Designing a minibinder against a bS18 acetyltransferase

How does a binder cover hydrophobic side chains that lie among acidic ones? Burying the former is usually rewarding, but burying a carboxylate without a partner is costly. This is the problem posed by our site on the [ribosomal protein bS18]-alanine N-acetyltransferase from Commensalibacter.

Target sequence: MAIEFLSHIGEELAVELSLIHMAAFPEKQGWKGKDIHELLEISFHHLVVDYDASNQVNGFLLYSLILDEAEILTFCVDPVKQHQGVGTTLLNVFFTKMREKQVKIVLLDVAENNLAAVNLYYRLGFSLNGRRSNYYENKIDALLMSLSL

Starting binder, 92 residues: NKLSFSQERKNKQLIRALKMLKKQFKKEASELGDEQAAENAKIVKKLIKKAKKRELTMKDLEKLMKQKLSPTAQEFIDPVVEAFQMMDKLAQ

Backbone model:
């Protein structure tokens, strides 16, 4: 298991991340490899990846960092690897790095019906700050959550 | 037609960068009594509205970039310009 921070990735890794993202999220909410690749061309977009011993991706977190504010843009764990602490480890390593960079707040949006993620974020100390109506397909609201560091 | 996935995500980040810039100008206006910063916050509010309508132009940003800004406010400009340029490049 190795966790790495990356800022720019090749298309091959972007496809690997896409396959995990598509497996972890409901139908048609998964991100395509081209989109992931293009998002990481922006200099303030970054990636945290957890690799297993065979250099296969267990999970990843894509975030933006602008001055003292970070936003988690997406976060997922390979469904086969869920409930093994991968997600919590990724988030804790990410928070440690953000504290080292003097980030004051971490922001995210999460689907209201993604109960596992919502419960995890509450356990990690995130607070609910708002809601966007009908943000996702099927008129599902987004919960706007934040964590002060 | 609506923006592609990548363009839509980039526009959201442009709006976020503009909101952070506005917050910085409001801080300078209130803490330092800086009247120009107060006016700049109003300018950025209008830029945010244009970005939400997909109508923001480089000329709009240039008006703000011609102002004498604090070193801290200058640091907020770079993410705004980068986000806009990446958005503009993809909109061709």
């Amino acid at each position: 298991m190795a966790i790495e921070f990356l800022s720019h990735i090749g298309e091959e890794l972007a496809v690997e991340l896409s396959l995990i993202h598509m497996a972890a999220f409901p139908e048609k909410q998964g991100w395509k490899g081209k989109d992931i690749h293009e998002l990481l061309e922006i200099s303030f977009h970054h990636l945290v990846v957890d690799y297993d011993a065979s250099n296969q991706v267990n999970g990843f977190l894509l975030y933006s960092l602008i001055l003292d504010e970070a936003e988690i843009l997406t976060f997922c764990v390979d469904p086969v690897k869920q409930h093994q602490g991968v997600g919590t480890t990724l988030l804790n390593v990410f928070f440690t790095k953000m504290r080292e960079k003097q980030v004051k707040i971490v922001l995210l949006d999460v689907a209201e019906n993604n109960l596992a993620a919502v419960n995890l974020y509450y356990r990690l100390g995130f607070s609910l700050n708002g809601r966007r109506s009908n943000y996702y397909e099927n008129k599902i609201d987004a919960l706007l959550m934040s964590l002060s560091l | 037609n609506k923006l592609s996935f990548s363009q839509e995500r980039k526009n959201k980040q442009l709006i976020r960068a503009l909101k952070m810039l506005k917050k910085q100008f409001k801080k300078e206006a209130s803490e330092l009594g800086d009247e120009q910063a107060a006016e700049n916050a109003k300018i950025v509010k209008k830029l945010i509205k244009k970005a939400k309508k997909r109508e923001l132009t480089m000329k709009d940003l240039e008006k703000l970039m011609k102002q004498k800004l604090s070193p801290t406010a200058q640091e907020f400009i770079d993410p705004v310009v980068e986000a806009f340029q990446m958005m503009d490049k993809l909109a061709q």

Every structure and every effect on binding here is computed, not measured.

Binder helix 1 runs from target W31, D35, E38, L39 and I42 to the strand residues S64, I66, E69 and E71. Binder helix 4 lies against target loops bearing S43, F44 and L67. Mutations are always in the binder. Each candidate is made from, and compared with, the best design so far, called the reference.

We begin with mutant K10→I, in helix 1; predicted binding is greatly enhanced. Lysine rests against target I42, whereas isoleucine reaches both L39 and I42. A branched hydrocarbon probably suits this greasy patch better than a chain ending in a charge. The mutation enters the reference.

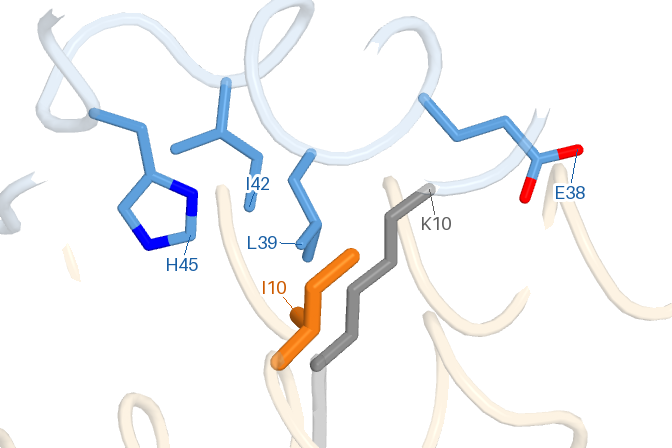
K10→I beside target E38, L39 and I42, with the old side chain gray, the new one orange and target residues blue. Each close-up shows one of several predicted models, with close polar atoms joined by dashes; the description keeps to bonds found in a majority of the models.

As I read the prediction, R16→H with F76→I and E82→R is a large loss for binding. In helix 1, arginine hydrogen-bonds to target S64, lies against I66 and pairs with E69 and E71; histidine only bonds to E69. In helix 4, position 76 still meets target L67, but position 82 gives up its hydrogen bonds to target S43. The blame cannot be divided, and the reference stands.

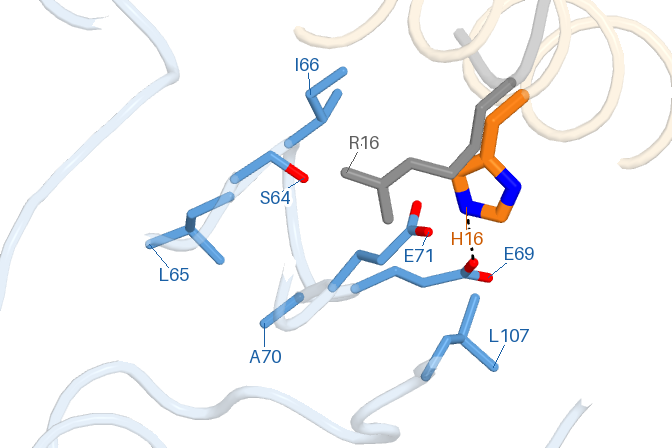
R16→H among target S64, I66, E69 and E71.

In the model, R16→L with E75→D appears to compromise binding severely. Leucine only grazes target E69 and E71, while position 75, in helix 4, stays at the fringe of target L67. Leaving those acids without arginine is the likelier cause, and neither mutation is kept.

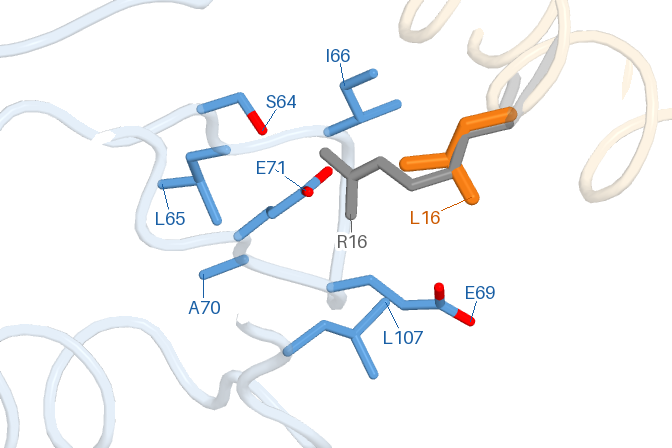
R16→L facing target S64, E69 and E71.

The helix 1 pair R9→V and K23→R strengthens predicted binding. Valine keeps the contact with target L39 without bringing a charge to it. Arginine at 23 forms a salt bridge with target E69, where the reference lysine has no lasting partner. Either could be responsible, and both are carried forward.

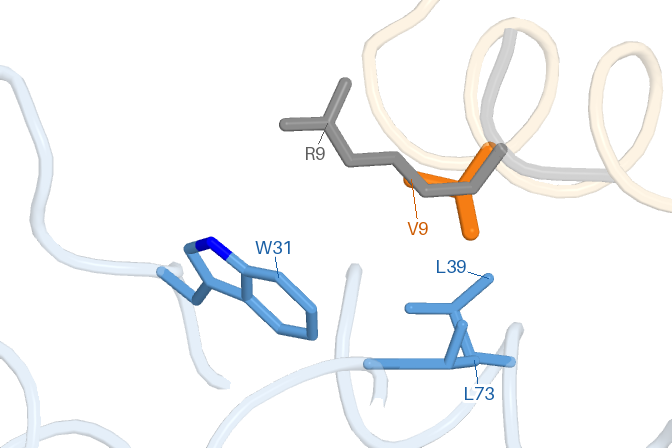
R9→V near target W31, L39 and L73.

With A17→Y, P79→I and E82→L, the binder is expected to hold the target far less firmly. The helix 1 tyrosine adds a hydrogen bond to target E69, and position 79, in helix 4, trades target F44 for L67. Leucine at 82 touches target F44 but cannot replace the hydrogen bonds to S43. That loss is again a suspect, and the candidate is dropped.

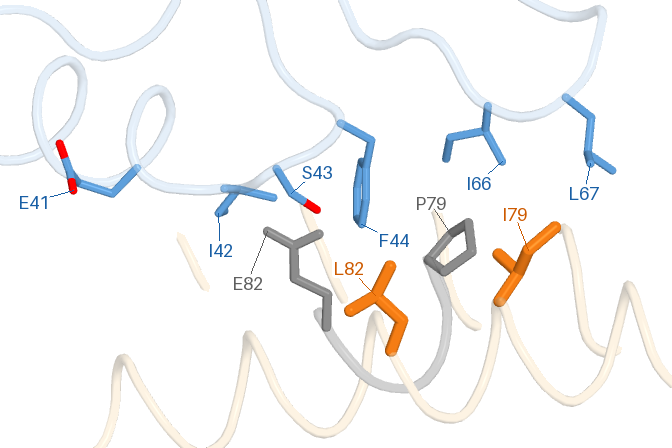
E82→L and P79→I by target S43, F44, I66 and L67.

For F5→H with R16→H, the computed verdict is little effect. Histidine at 16 again loses the salt bridge to target E71. Histidine at 5, early in helix 1, keeps phenylalanine's contacts with target W31 and D35 and adds hydrogen bonds to the target backbone at K28 and G30. Either these compensate or R16→H costs little. The reference is unchanged.

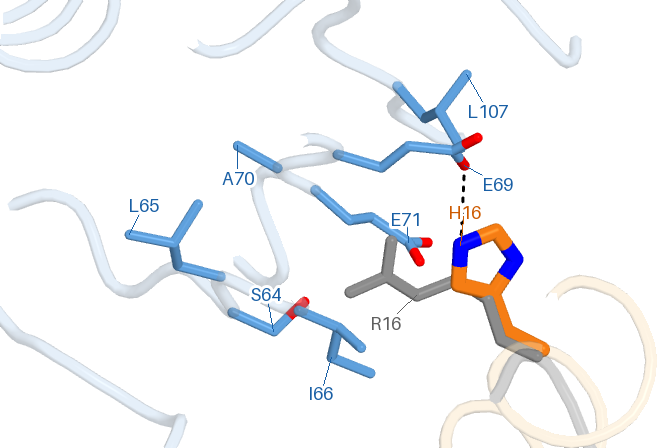
R16→H with target S64, E69 and E71 around it.

Take mutant E75→S, P79→L and L90→K, all in helix 4; predicted binding is diminished. Serine loses touch with target L67, while position 79 still meets target F44 and I66, and position 90 still meets target E38. Such modest changes identify no clear cause. None is retained.

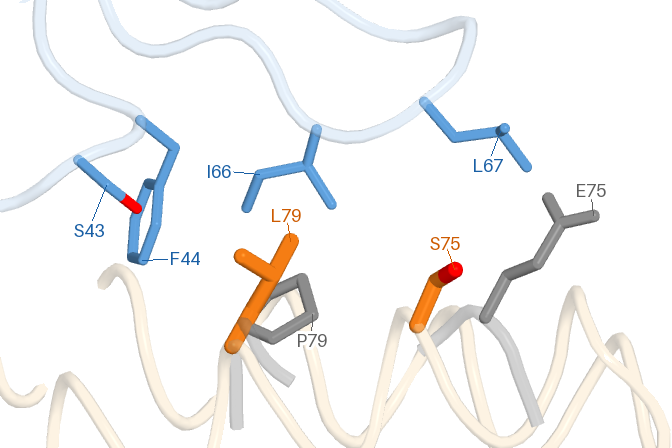
P79→L and E75→S near target F44, I66 and L67.

To my eye, F5→M with I10→K is a large predicted loss. Methionine keeps the contacts with target W31 and D35 and adds L39. Lysine still reaches target L39 and I42 and even pairs with E38. Since isoleucine alone outranked lysine here earlier, a charge on the hydrophobic patch probably costs more than the salt bridge repays. We keep the reference.

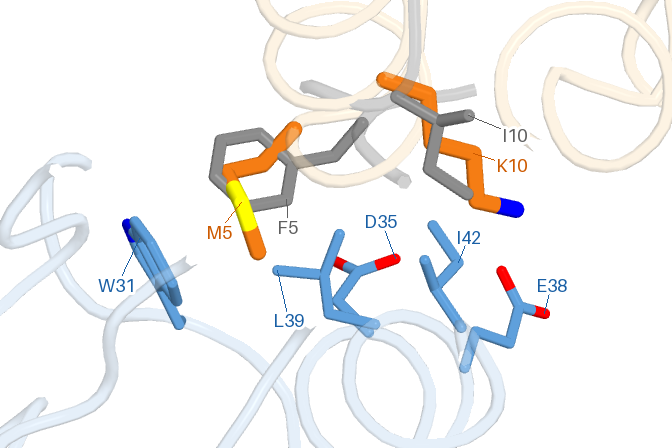
F5→M and I10→K along target W31, E38, L39 and I42.

By the calculation, V9→M with M86→R appears to compromise binding, so neither is kept. Methionine at 9 extends from target L39 to W31 and L73. Arginine at 86, in helix 4, stays on target I42 but loses E41. A charge may suit I42 poorly, though the mutations are not separated.

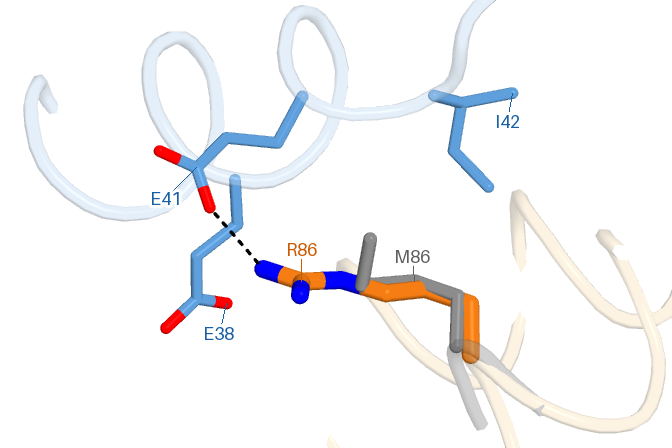
M86→R beside target E38, E41 and I42.

P79→A leaves predicted binding essentially unchanged. Alanine meets target F44 and I66 as proline does, which suggests that a small nonpolar group suffices and the ring is dispensable. Proline stays in the reference.

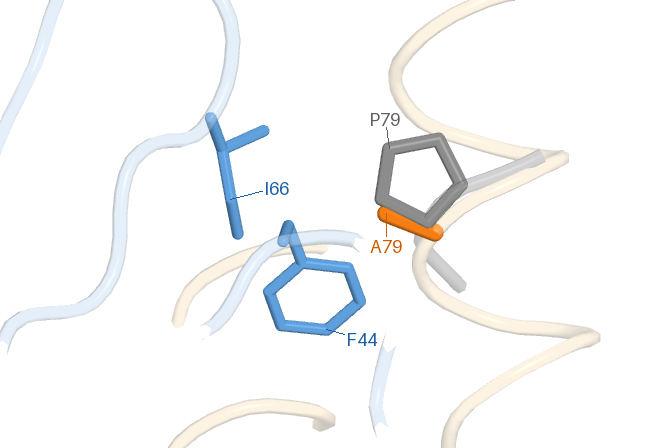
P79→A against target F44 and I66.

With M20→S, in helix 1, the modelled binder holds the target less firmly. Methionine lies across target I66 and E69, whereas serine hardly reaches E69. A long nonpolar chain seems useful for covering this surface, and methionine remains.

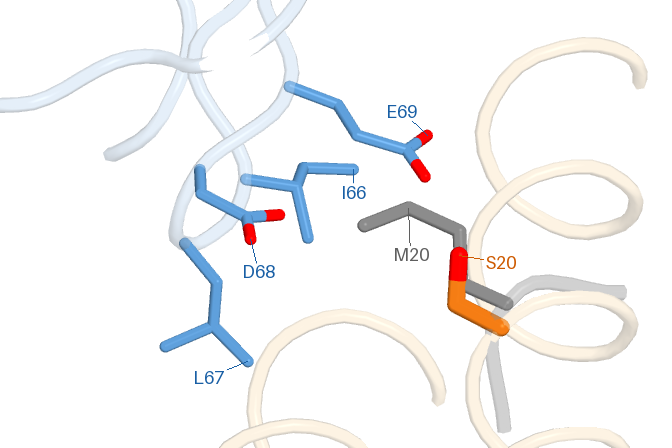
M20→S near target I66, L67 and E69.

For S6→R, K12→F and P79→T, the prediction is strongly unfavorable. In helix 1, arginine replaces serine's hydrogen bonds to target D35 and E38 with salt bridges, but approaches the target's positive K34. Position 12 exchanges a hydrogen bond to target Y135 for contact with R132, while threonine keeps proline's partners. Crowding, repulsion or the lost bond could each contribute. The reference stands.

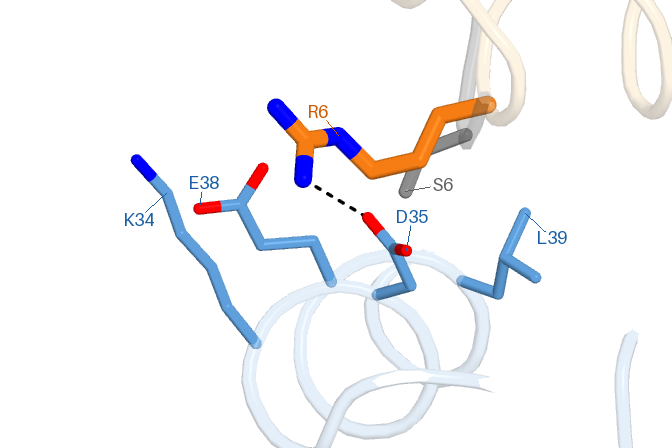
S6→R among target K34, D35, E38 and L39.

Consider mutant S6→I; computed binding is diminished. Isoleucine presses against target D35, E38 and L39, but its side chain cannot hydrogen-bond. Covering the acids while removing their hydroxyl partner is a plausible penalty, and serine stays.

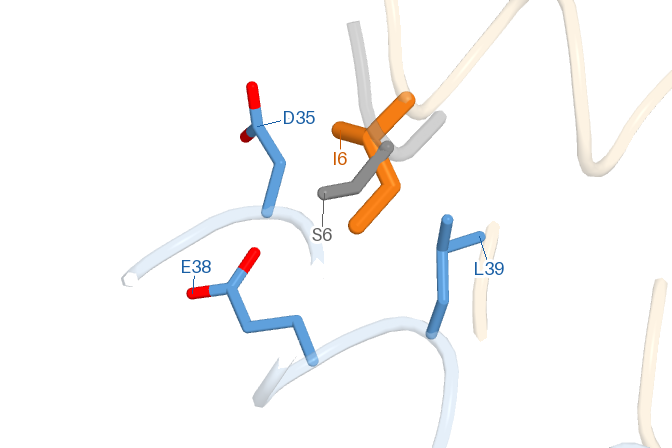
S6→I beside target D35, E38 and L39.

I read A83→I, in helix 4, as a large loss for predicted binding. Alanine only brushes target F44. Isoleucine makes fuller contact, but binder I10, K12 and E75 lose their packing against target L39, Y135 and L67, respectively. The added bulk may shift the whole binder, so alanine is kept.

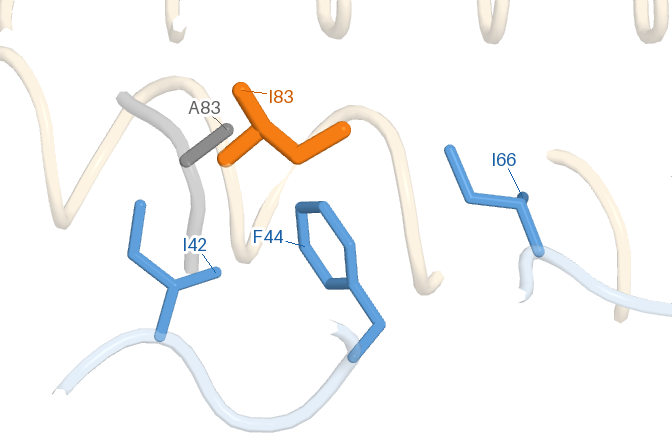
A83→I near target I42, F44 and I66.

In the prediction, F5→P with F76→L and I77→L appears to boost binding. Proline keeps target W31 and D35 as neighbors, leucine at 76 keeps target L67, and position 77, also in helix 4, has no persistent target contact either way. Elsewhere, the binder's S6 backbone bonds to target D35, and binder V9 reaches target W31 and L73. Proline often suits the start of a helix and may reseat this one, but the credit belongs to the group, and all three join the reference.

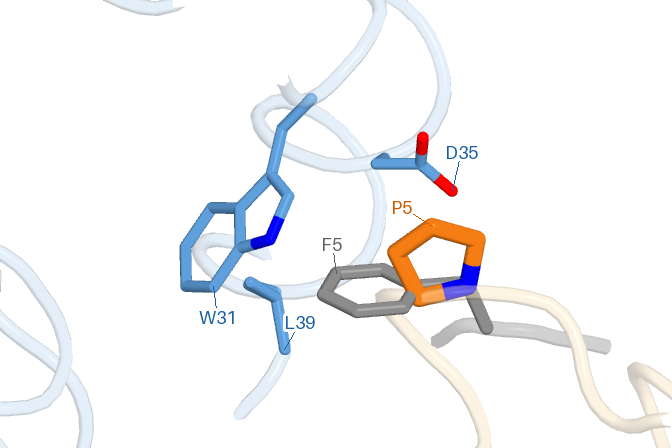
F5→P by target W31, D35 and L39.

R16→K with P79→Q leaves modelled binding about the same. Lysine loses the hydrogen bonds to target S64 and E69 but preserves the I66 contact and the E71 salt bridge, which may be enough. Glutamine keeps target F44 and releases I66. Neither is adopted.

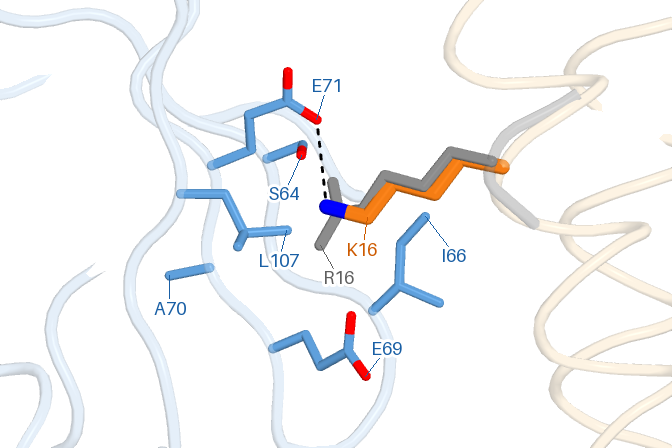
R16→K facing target S64, I66, E69 and E71.

With S4→N and L76→T, the binder is predicted to hold the target about as firmly. Position 4, in a loop, remains at the edge of target D35, and threonine mostly withdraws from target L67. Both positions seem tolerant, and the reference does not change.

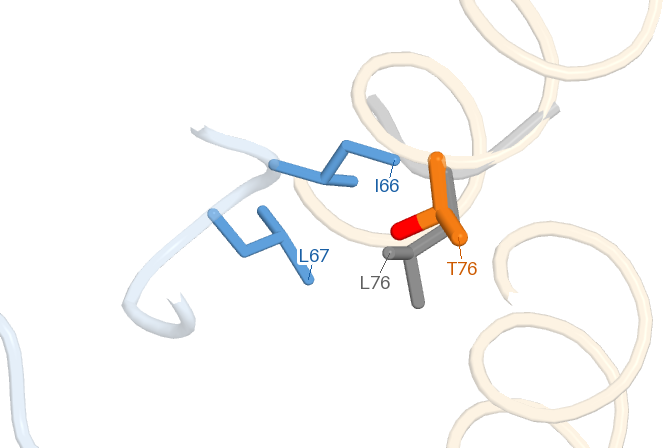
L76→T near target I66 and L67.

The best design overall carries F5→P, R9→V, K10→I, K23→R, F76→L and I77→L. It ranks far above the start, and its interface is predicted with confidence.

Its sequence: NKLSPSQEVINKQLIRALKMLKRQFKKEASELGDEQAAENAKIVKKLIKKAKKRELTMKDLEKLMKQKLSPTAQELLDPVVEAFQMMDKLAQ

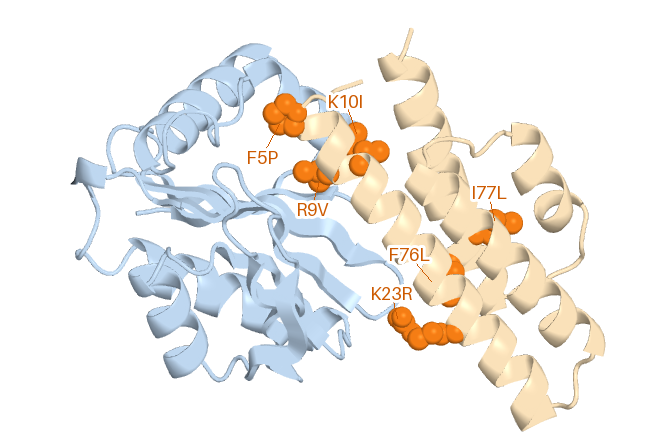
The whole complex, with the target pale blue, the binder pale orange and side chains that differ from the start as orange spheres.

For this target, the predictions favor a helix 1 that matches each patch in turn. Binder positions 9, 10 and 20 offer nonpolar side chains to target L39, I42 and I66, with the clearest evidence for isoleucine at 10 and methionine at 20. The acids receive polar partners: a small hydroxyl at binder 6 for target D35 and E38, and positive charges at binder 16 and 23 for target E71 and E69. Binder Q13 bonds to target S64 and E71, though no candidate varies it.

On helix 4, the predictions favor a small residue at 83 and, on evidence from combined mutations, glutamate at 82 for target S43 and methionine at 86 for target I42. Binder positions 76 and 79 allow some variety. The predictions argue against lysine at binder 10, bulk at 6 or 83, a short polar residue at 20, and probably pure hydrocarbon at 16. An added salt bridge or contact is expected to help only when the side chain also suits its surroundings.